# Notebook: a nanobody against a DUF4252 domain-containing protein

The target is a DUF4252 domain-containing protein from Prevotellaceae, possibly a single domain of it. MLLLMAVMATATALAQGDLKTGKAFEQYGHAKGCKMVELHDTRLKGYKLKVYKSLTYKKYGENIATLLKEDRKRAKKIREVVENGRIVSGYYMMPAEEKNINRYILFSNTDSNRGAVIYIEGNLSPQDIMSICYSK

The site is mostly a strand surface. Leu39, Leu44, Tyr52, Tyr91 and Ile118 offer greasy and aromatic area, Lys35 and Arg43 add positive charge, and Ile132, Cys133 and Ser135 lie along one edge.

The binder is a nanobody that reaches this surface with its three CDR loops. Both chains are numbered sequentially, not by an antibody scheme. The first incumbent is: QVQLQESGGGLVQAGGSLRLSCAASGSTSVIIGMGWYRQAPGKQREFVAISFADQMYEAGSVKGRFTISRDNAKNTVYLQMNSLEPEDTAVYYCNVRNLFRDYWGQGTQVTVSA

A model of the two together, with the target as the first chain:
Amino acid sequence: MLLLMAVMATATALAQGDLKTGKAFEQYGHAKGCKMVELHDTRLKGYKLKVYKSLTYKKYGENIATLLKEDRKRAKKIREVVENGRIVSGYYMMPAEEKNINRYILFSNTDSNRGAVIYIEGNLSPQDIMSICYSK
Amino acid sequence: QVQLQESGGGLVQAGGSLRLSCAASGSTSVIIGMGWYRQAPGKQREFVAISFADQMYEAGSVKGRFTISRDNAKNTVYLQMNSLEPEDTAVYYCNVRNLFRDYWGQGTQVTVSA
Repeated sequence: MLLLMAVMATATALAQGDLKTGKAFEQYGHAKGCKMVELHDTRLKGYKLKVYKSLTYKKYGENIATLLKEDRKRAKKIREVVENGRIVSGYYMMPAEEKNINRYILFSNTDSNRGAVIYIEGNLSPQDIMSICYSK
Repeated sequence: QVQLQESGGGLVQAGGSLRLSCAASGSTSVIIGMGWYRQAPGKQREFVAISFADQMYEAGSVKGRFTISRDNAKNTVYLQMNSLEPEDTAVYYCNVRNLFRDYWGQGTQVTVSA
């Protein structure tokens, strides 16, 4: 696809195996109309991220939302917008597996098929996630 | 909506230099990626350079001649293009990514004459 951003993706640290949203990266990460980025040990807005993984998609939004709904059952909701029974955006803190390492799923759909899902792992608080999500 | 303002293109003789700029405004989330692609007539758009999170990458074909840099306070990315060659002639497009979406500039023509 000519217009896909050619951002490096290669590292093996996927979303945790207990997260259904991790399957979205595996199933759709190389699909046509999708773009995946995976970075390890990087900084964003001064915050150190152990893992940053994103999938932007122009198709499969309903499939990805279905996977998110499973993970949402165990999540602490930082912020969520629901319209007509559909999650439009959501920022979720997943149960921790390691001390001082938090796991977050960020989700935003622009319509039923298009959007982004992001996994962030690091020593970050929900307030830090909000600072990243709301630039200014 | 993110708005992009590109500048710095033009006509230059081989061996010359140009500096492209792209400023982004209006993002509701952090701008995580800023970079450059180019498209020569009759060719596919190709990657040139990107600043993504705290990492910077230049394509092998331009490494050593082009340098990407970024001013996060101004949400502005720069492409310093040195030792320009006629094969660098293309429309250069700024690409900006916030957390959720990519945005593309309208493109800036760079023409390198022999």

Structures and binding outcomes here are all computed estimates; none has been measured.

## 1. Positions 50, 52, 54 and 100

Here's what p.Ile50Tyr, p.Phe52Val, p.Asp54Gln and p.Phe100Lys do together to this binder: they lower predicted affinity by a wide margin. In the incumbent, CDR3 Phe100 sits against target Tyr91, Ser108, Ala116 and Ile118, while CDR2 Asp54 hydrogen-bonds to Thr42 and Arg43. The mutant has no reliable modelled interface. Placing lysine's charge in Phe100's largely nonpolar surroundings is a likely contributor, though the four mutations are not separated.

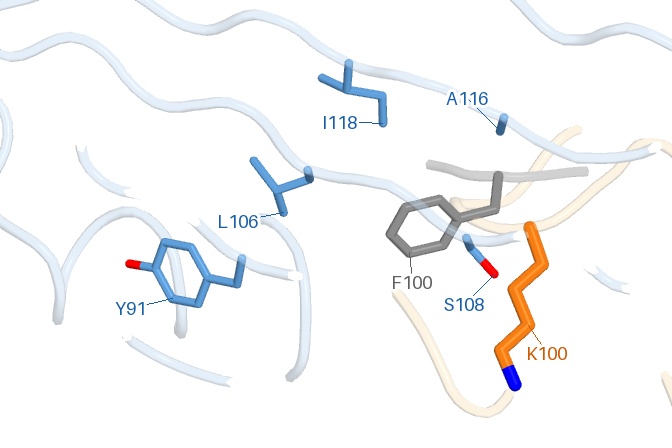
Close-up of p.Phe100Lys near target Tyr91, Leu106, Ser108, Ala116 and Ile118, with the old side chain gray, the new one orange and target residues blue. Here and below, any dashes link polar atoms that lie close in one sampled model; only those that persist from model to model count as bonds in the text.

## 2. Positions 28 and 32

After p.Thr28Tyr and p.Ile32Gly, both in CDR1, the binder is predicted to show a large loss in affinity relative to the incumbent. Thr28 starts with a backbone-to-backbone hydrogen bond to target Ser135, and Ile32 rests on Leu44 and Tyr52. No dependable pose emerges for the mutant. Tyrosine's much greater bulk may be hard to fit beside Ser135, but the pair is only tested together.

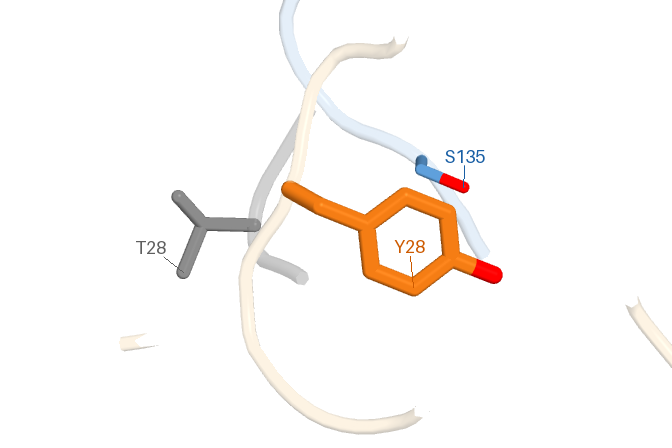
Close-up of p.Thr28Tyr, laid onto the earlier pose, with target Ser135.

## 3. Positions 32, 50, 95 and 99

Engagement of the target by the p.Ile32Val, p.Ile50Val, p.Asn95Gly and p.Leu99Gly mutant wanes severely in the prediction. CDR3 Leu99 normally covers Ile118, Ile132 and Cys133; CDR2 Ile50 touches Met5, and Asn95 has no steady contact. The modelled interface becomes untrustworthy. Glycine leaves no side chain to fill Leu99's greasy contact, which probably hurts, although three other mutations come with it.

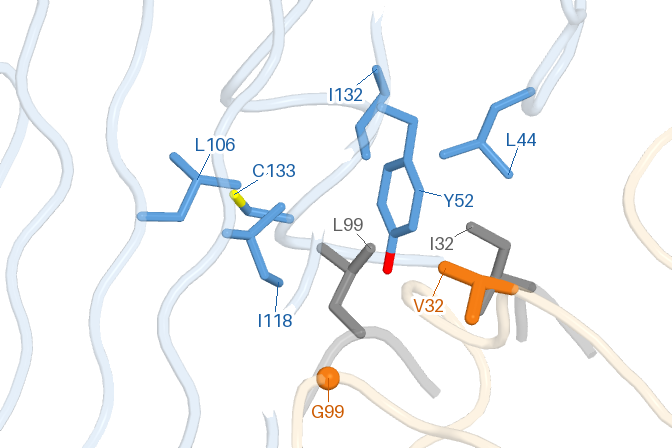
Close-up of p.Leu99Gly and p.Ile32Val, laid onto the earlier pose, with target Leu44, Tyr52, Leu106, Ile118, Ile132 and Cys133.

## 4. Positions 28, 97 and 102

Binding-wise, the p.Thr28Pro, p.Arg97Val and p.Asp102Glu mutant is predicted to be impaired. Pro28 loses the backbone hydrogen bond to Ser135, and Val97 loses Arg97's hydrogen bond to target Ser54. Glu102 keeps the salt bridge to Lys35. The pose also shifts, costing Ala53 its contact with Thr42 and Leu99 its contact with Ile132. Valine's side chain cannot hydrogen-bond, which may explain part of the loss.

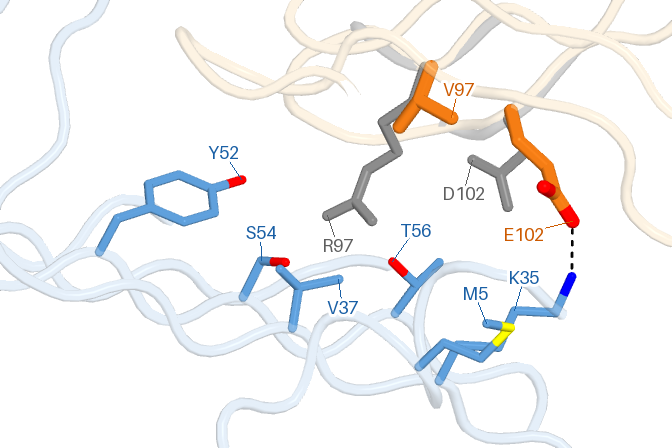
Close-up of p.Arg97Val and p.Asp102Glu with target Met5, Lys35, Val37, Tyr52, Ser54 and Thr56.

## 5. Positions 32 and 52

In the presence of p.Ile32Lys and p.Phe52Trp, predicted binding to the target appears greatly diminished. The incumbent's CDR2 Phe52 lies against target Val37, Leu39 and Tyr52, close to where Ile32 meets Leu44 and Tyr52. The mutant yields no credible interface. Lysine brings charge to a mainly nonpolar patch, a plausible problem; whether tryptophan's extra size also matters is unresolved.

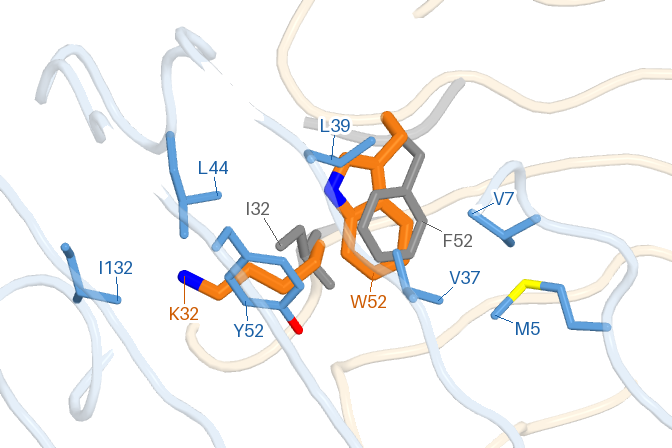
Close-up of p.Phe52Trp and p.Ile32Lys, laid onto the earlier pose, with target Met5, Val7, Val37, Leu39, Leu44, Tyr52 and Ile132.

## 6. Positions 28, 30 and 102

After p.Thr28Ser, p.Val30Thr and p.Asp102Arg, the binder is expected to hold on to the target far more loosely than the incumbent does. CDR1 Val30 begins against Leu44, Lys45 and Ile132, with a backbone-to-backbone bond to Ile132, and Asp102 pairs with Lys35. The model finds no firm placement for the mutant. Arginine would set positive charge against Lys35, so repulsion is a likely factor.

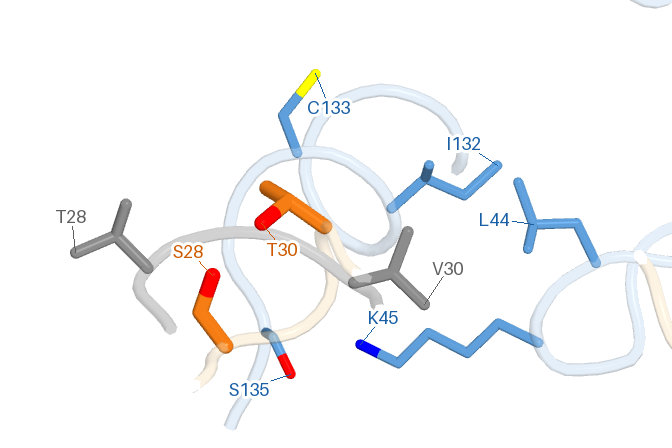
Close-up of p.Val30Thr and p.Thr28Ser, laid onto the earlier pose, with target Leu44, Lys45, Ile132, Cys133 and Ser135.

## 7. Positions 30, 32 and 102

Here's what p.Val30Ser, p.Ile32Val and p.Asp102Glu do to this binder: they lower its predicted affinity. Ser30 gives up Val30's contacts with Leu44 and Ile132, grazing only Lys45 and Ser135. Val32 still meets Leu44 but not Tyr52, and Thr28 loses its bond to Ser135. Glu102 preserves the Lys35 salt bridge, and Leu99 gains Tyr52. Serine's smaller, polar side chain probably suits this greasy edge less well than valine.

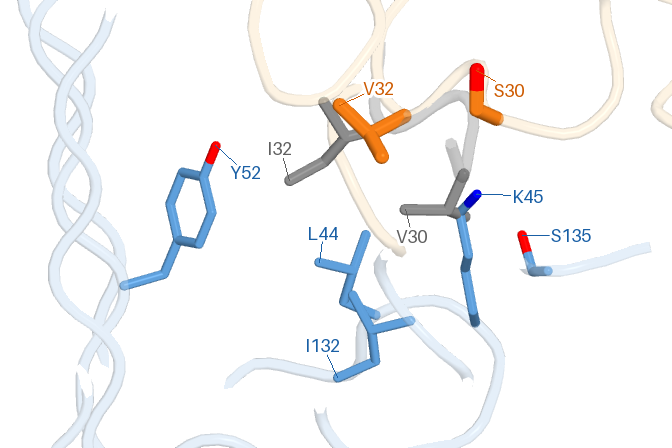
Close-up of p.Val30Ser and p.Ile32Val with target Leu44, Lys45, Tyr52, Ile132 and Ser135.

## 8. Positions 29, 95 and 99

After p.Ser29Thr, p.Asn95Thr and p.Leu99Ile, the binder is predicted to show a loss in affinity relative to the incumbent. Thr29 trades Ser29's contact with Cys133 for a hydrogen bond from its own backbone to Ser135. Position 95 stays without steady contact. Ile99 keeps Ile118 but loses Ile132 and Cys133. Isoleucine is just as greasy as leucine, so its different shape may be what reduces coverage.

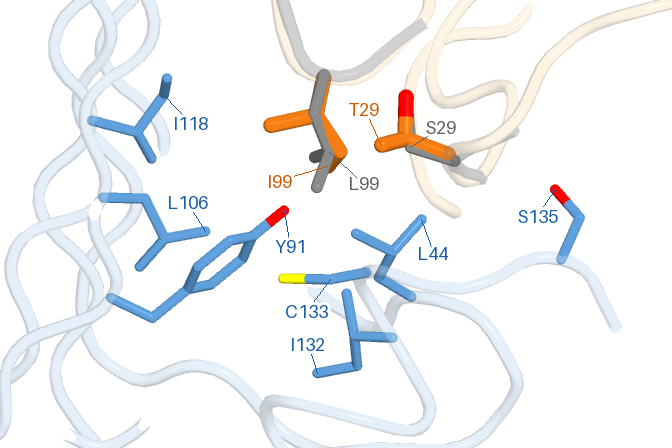
Close-up of p.Leu99Ile and p.Ser29Thr with target Leu44, Tyr91, Leu106, Ile118, Ile132, Cys133 and Ser135.

## 9. Positions 32 and 97

Engagement of the target by the p.Ile32Phe and p.Arg97Tyr mutant wanes sharply in the prediction. Ile32's packing on Leu44 and Tyr52 and Arg97's hydrogen bond to Ser54 are the contacts at stake, and neither can be traced in a reliable pose afterwards. Tyrosine lacks arginine's positive charge, while phenylalanine is bulkier than isoleucine; either change could contribute.

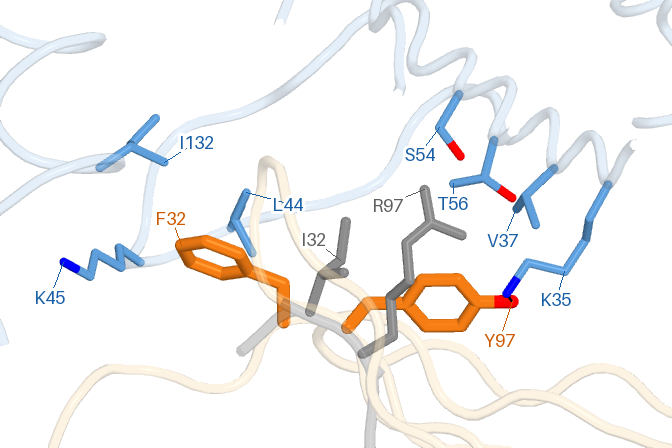
Close-up of p.Arg97Tyr and p.Ile32Phe with target Lys35, Val37, Leu44, Lys45, Ser54, Thr56 and Ile132.

## 10. Positions 29 and 52

Binding-wise, the p.Ser29Asp and p.Phe52Val mutant is predicted to be badly impaired. Ser29 starts beside Cys133, and Phe52 spans Val37, Leu39 and Tyr52. The computed interface is too uncertain to read. Valine remains nonpolar but is smaller and not aromatic, so it probably covers less of this surface; the new charge at position 29 may matter too.

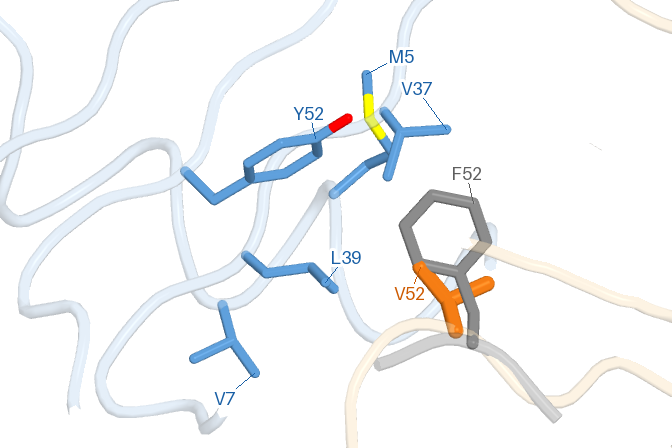
Close-up of p.Phe52Val with target Met5, Val7, Val37, Leu39 and Tyr52.

## 11. Positions 54, 95, 97 and 102

In the presence of p.Asp54Asn, p.Asn95Trp, p.Arg97Leu and p.Asp102Tyr, predicted binding appears greatly diminished. The incumbent has Asp54 bonded to Thr42 and Arg43, Arg97 to Ser54, and Asp102 to Lys35. None of this survives in a trustworthy pose. Removing the negative charge that faces Lys35 is a likely cost, though not one that can be isolated here.

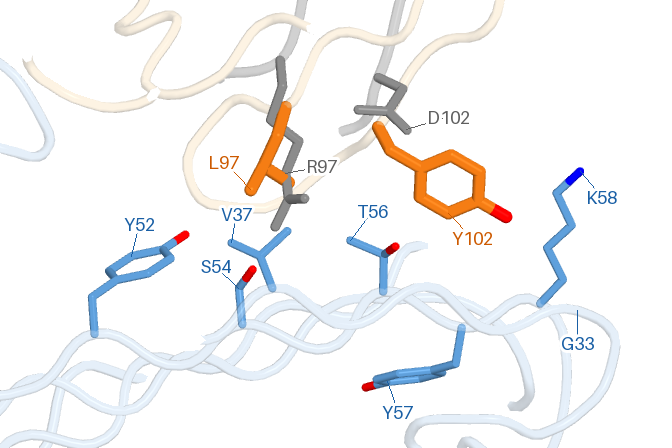
Close-up of p.Asp102Tyr and p.Arg97Leu with target Gly33, Val37, Tyr52, Ser54, Thr56, Tyr57 and Lys58.

## 12. Positions 30, 56, 57 and 97

After p.Val30Ser, p.Met56Lys, p.Tyr57Gly and p.Arg97Lys, the binder is expected to hold on to the target more loosely than the incumbent does. Ser30 only brushes Lys45, and Lys97 swaps the Ser54 bond for a faint touch on Lys35. Lys56 and Gly57 graze Leu2, with Tyr57's contact to Met8 gone. As the pose shifts, Thr28, Ile32 and Ala53 lose contacts, while Ser29 gains Lys136. Valine's lost greasy surface is one plausible cause.

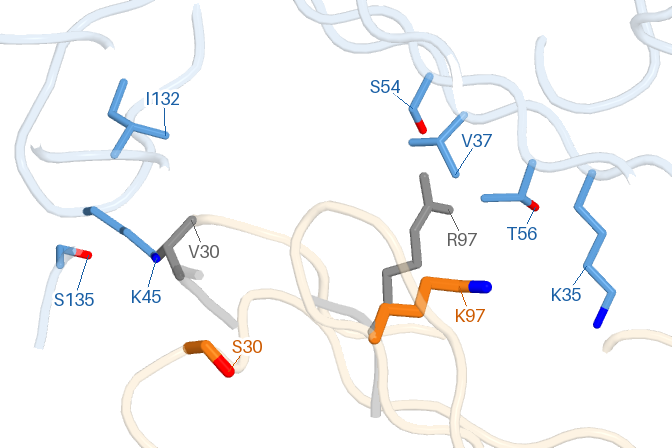
Close-up of p.Arg97Lys and p.Val30Ser with target Lys35, Val37, Lys45, Ser54, Thr56, Ile132 and Ser135.

## 13. Positions 28, 52 and 53

Here's what p.Thr28Ser, p.Phe52Tyr and p.Ala53Leu do to this binder: they raise its predicted affinity, and the mutant becomes the incumbent. Ser28 keeps the backbone bond to Ser135. Binder Tyr52 retains Phe52's packing and adds a hydrogen bond to target Tyr52. Leu53 extends Ala53's contact with Thr42 to Leu39, Leu44 and Tyr52. Leucine's larger greasy side chain probably helps, even as Ile32, Arg97 and Leu99 each lose a contact.

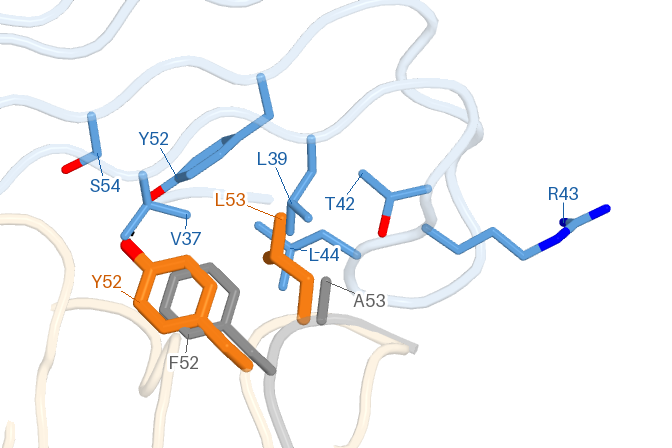
Close-up of p.Phe52Tyr and p.Ala53Leu with target Val37, Leu39, Thr42, Arg43, Leu44, Tyr52 and Ser54.

## 14. Positions 32 and 99

After p.Ile32Glu and p.Leu99Ile, made on the new incumbent, the binder is predicted to show a large loss in affinity. Ile32 now rests on Leu44 alone, and Leu99 on Ile118 and Cys133. The mutant has no convincing pose. Glutamate puts a charge beside greasy Leu44, which is a probable liability, but the isoleucine change comes with it.

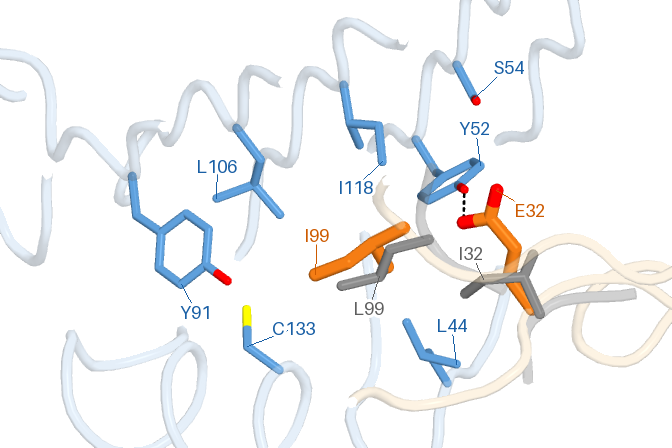
Close-up of p.Leu99Ile and p.Ile32Glu with target Leu44, Tyr52, Ser54, Tyr91, Leu106, Ile118 and Cys133.

## 15. Positions 53, 100 and 102

Engagement of the target by the p.Leu53Gly, p.Phe100Leu and p.Asp102Asn mutant wanes drastically in the prediction. At stake are Leu53's broad CDR2 packing, Phe100's contacts around Tyr91, Leu106 and Ile118, and Asp102's salt bridge to Lys35. No interface is modelled with confidence. Asparagine is neutral and cannot form that salt bridge, a likely part of the cost alongside the two lost hydrophobic side chains.

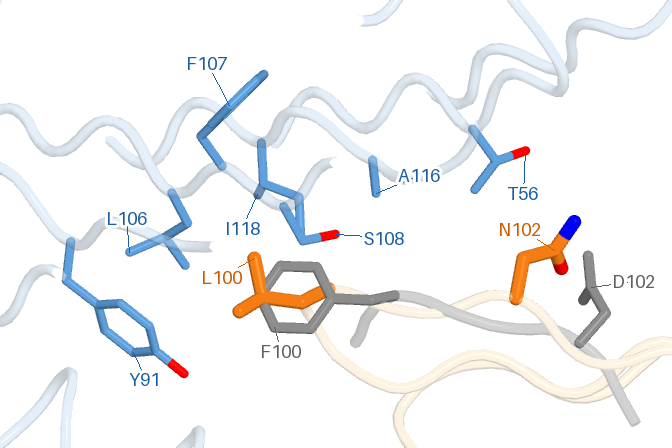
Close-up of p.Phe100Leu and p.Asp102Asn with target Thr56, Tyr91, Leu106, Phe107, Ser108, Ala116 and Ile118.

## 16. Positions 32 and 102

Binding-wise, the p.Ile32Pro and p.Asp102Glu mutant is predicted to be improved, and it becomes the incumbent, keeping the earlier gains at 28, 52 and 53. Pro32 makes only light contact with Leu44 and Tyr52. Glu102 holds the salt bridge to Lys35 and also packs against it. Glutamate's extra length may help it cover Lys35, but the pair is not separated. Tyr52 loses Leu39, and Phe100 loses Leu106.

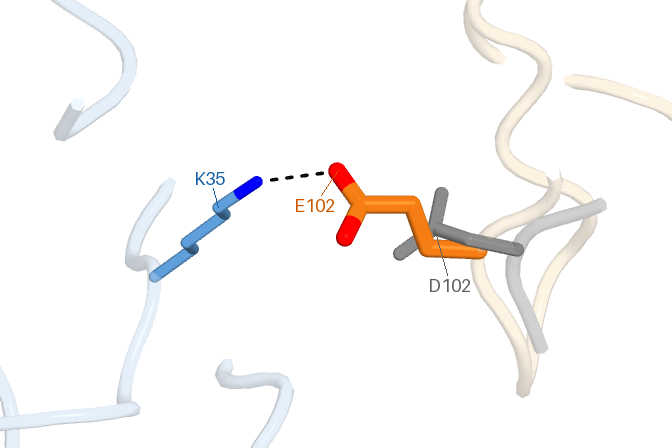
Close-up of p.Asp102Glu with target Lys35.

## 17. Positions 55, 56, 57 and 98

In the presence of p.Gln55Ser, p.Met56Ile, p.Tyr57Ser and p.Asn98Gly, predicted binding appears enhanced, and the mutant becomes the incumbent. Ser55 only skims Leu39, which Gln55 packed against; Ser57 loses a slight touch on Met5; positions 56 and 98 have no steady contact before or after. Phe100 gains Leu106 and Cys133, while Asp54 loses its contacts with Arg43. These contacts do not clearly explain the gain.

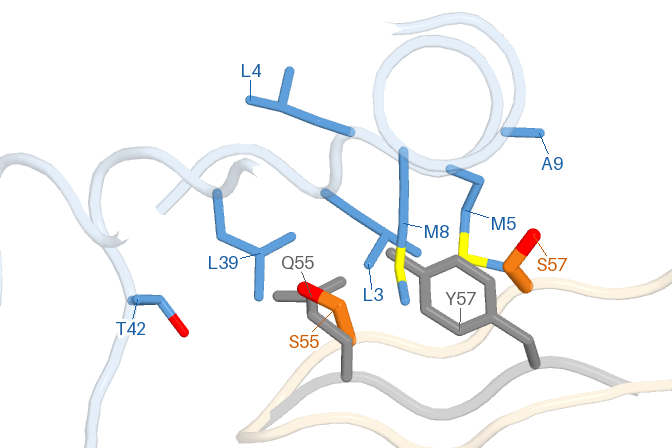
Close-up of p.Gln55Ser and p.Tyr57Ser with target Leu3, Leu4, Met5, Met8, Ala9, Leu39 and Thr42.

## The best design

The last incumbent is the best overall, predicted to bind far better than the starting nanobody: QVQLQESGGGLVQAGGSLRLSCAASGSSSVIPGMGWYRQAPGKQREFVAISYLDSISEAGSVKGRFTISRDNAKNTVYLQMNSLEPEDTAVYYCNVRGLFREYWGQGTQVTVSA

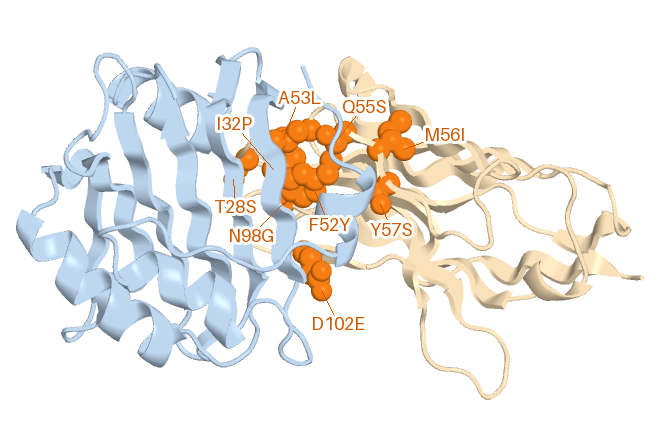
The whole final complex, with the target pale blue, the binder pale orange and the side chains that differ from the start shown as orange spheres.

## What this target wants from a binder

The predictions favor a greasy core flanked by well-placed polar and charged groups. At position 100, keep phenylalanine against Tyr91, Ala116 and Ile118: lysine and leucine both appear only in mutants that fare much worse. At 99, leucine looks preferable to glycine or isoleucine. At 30, valine suits Leu44 and Ile132 better than serine or threonine seems to.

In CDR2, an aromatic residue that can also hydrogen-bond, tyrosine, fits position 52, and a sizeable greasy leucine fits 53. Aspartate at 54 is worth keeping for its hydrogen bond to Thr42. At 102, an acid should face Lys35; glutamate preserves the salt bridge throughout, although its own effect is never isolated.

Position 28 favors a small residue that keeps the backbone bond to Ser135. Position 32 needs little contact, since proline is tolerated there, but charged replacements are best avoided. Arginine at 97 is the safer choice, although its bond to Ser54 is dispensable. Positions 55 to 57 and 98 appear open to change, for reasons the contacts leave unclear. Most mutations were tested in groups, so these remain leanings, not rules.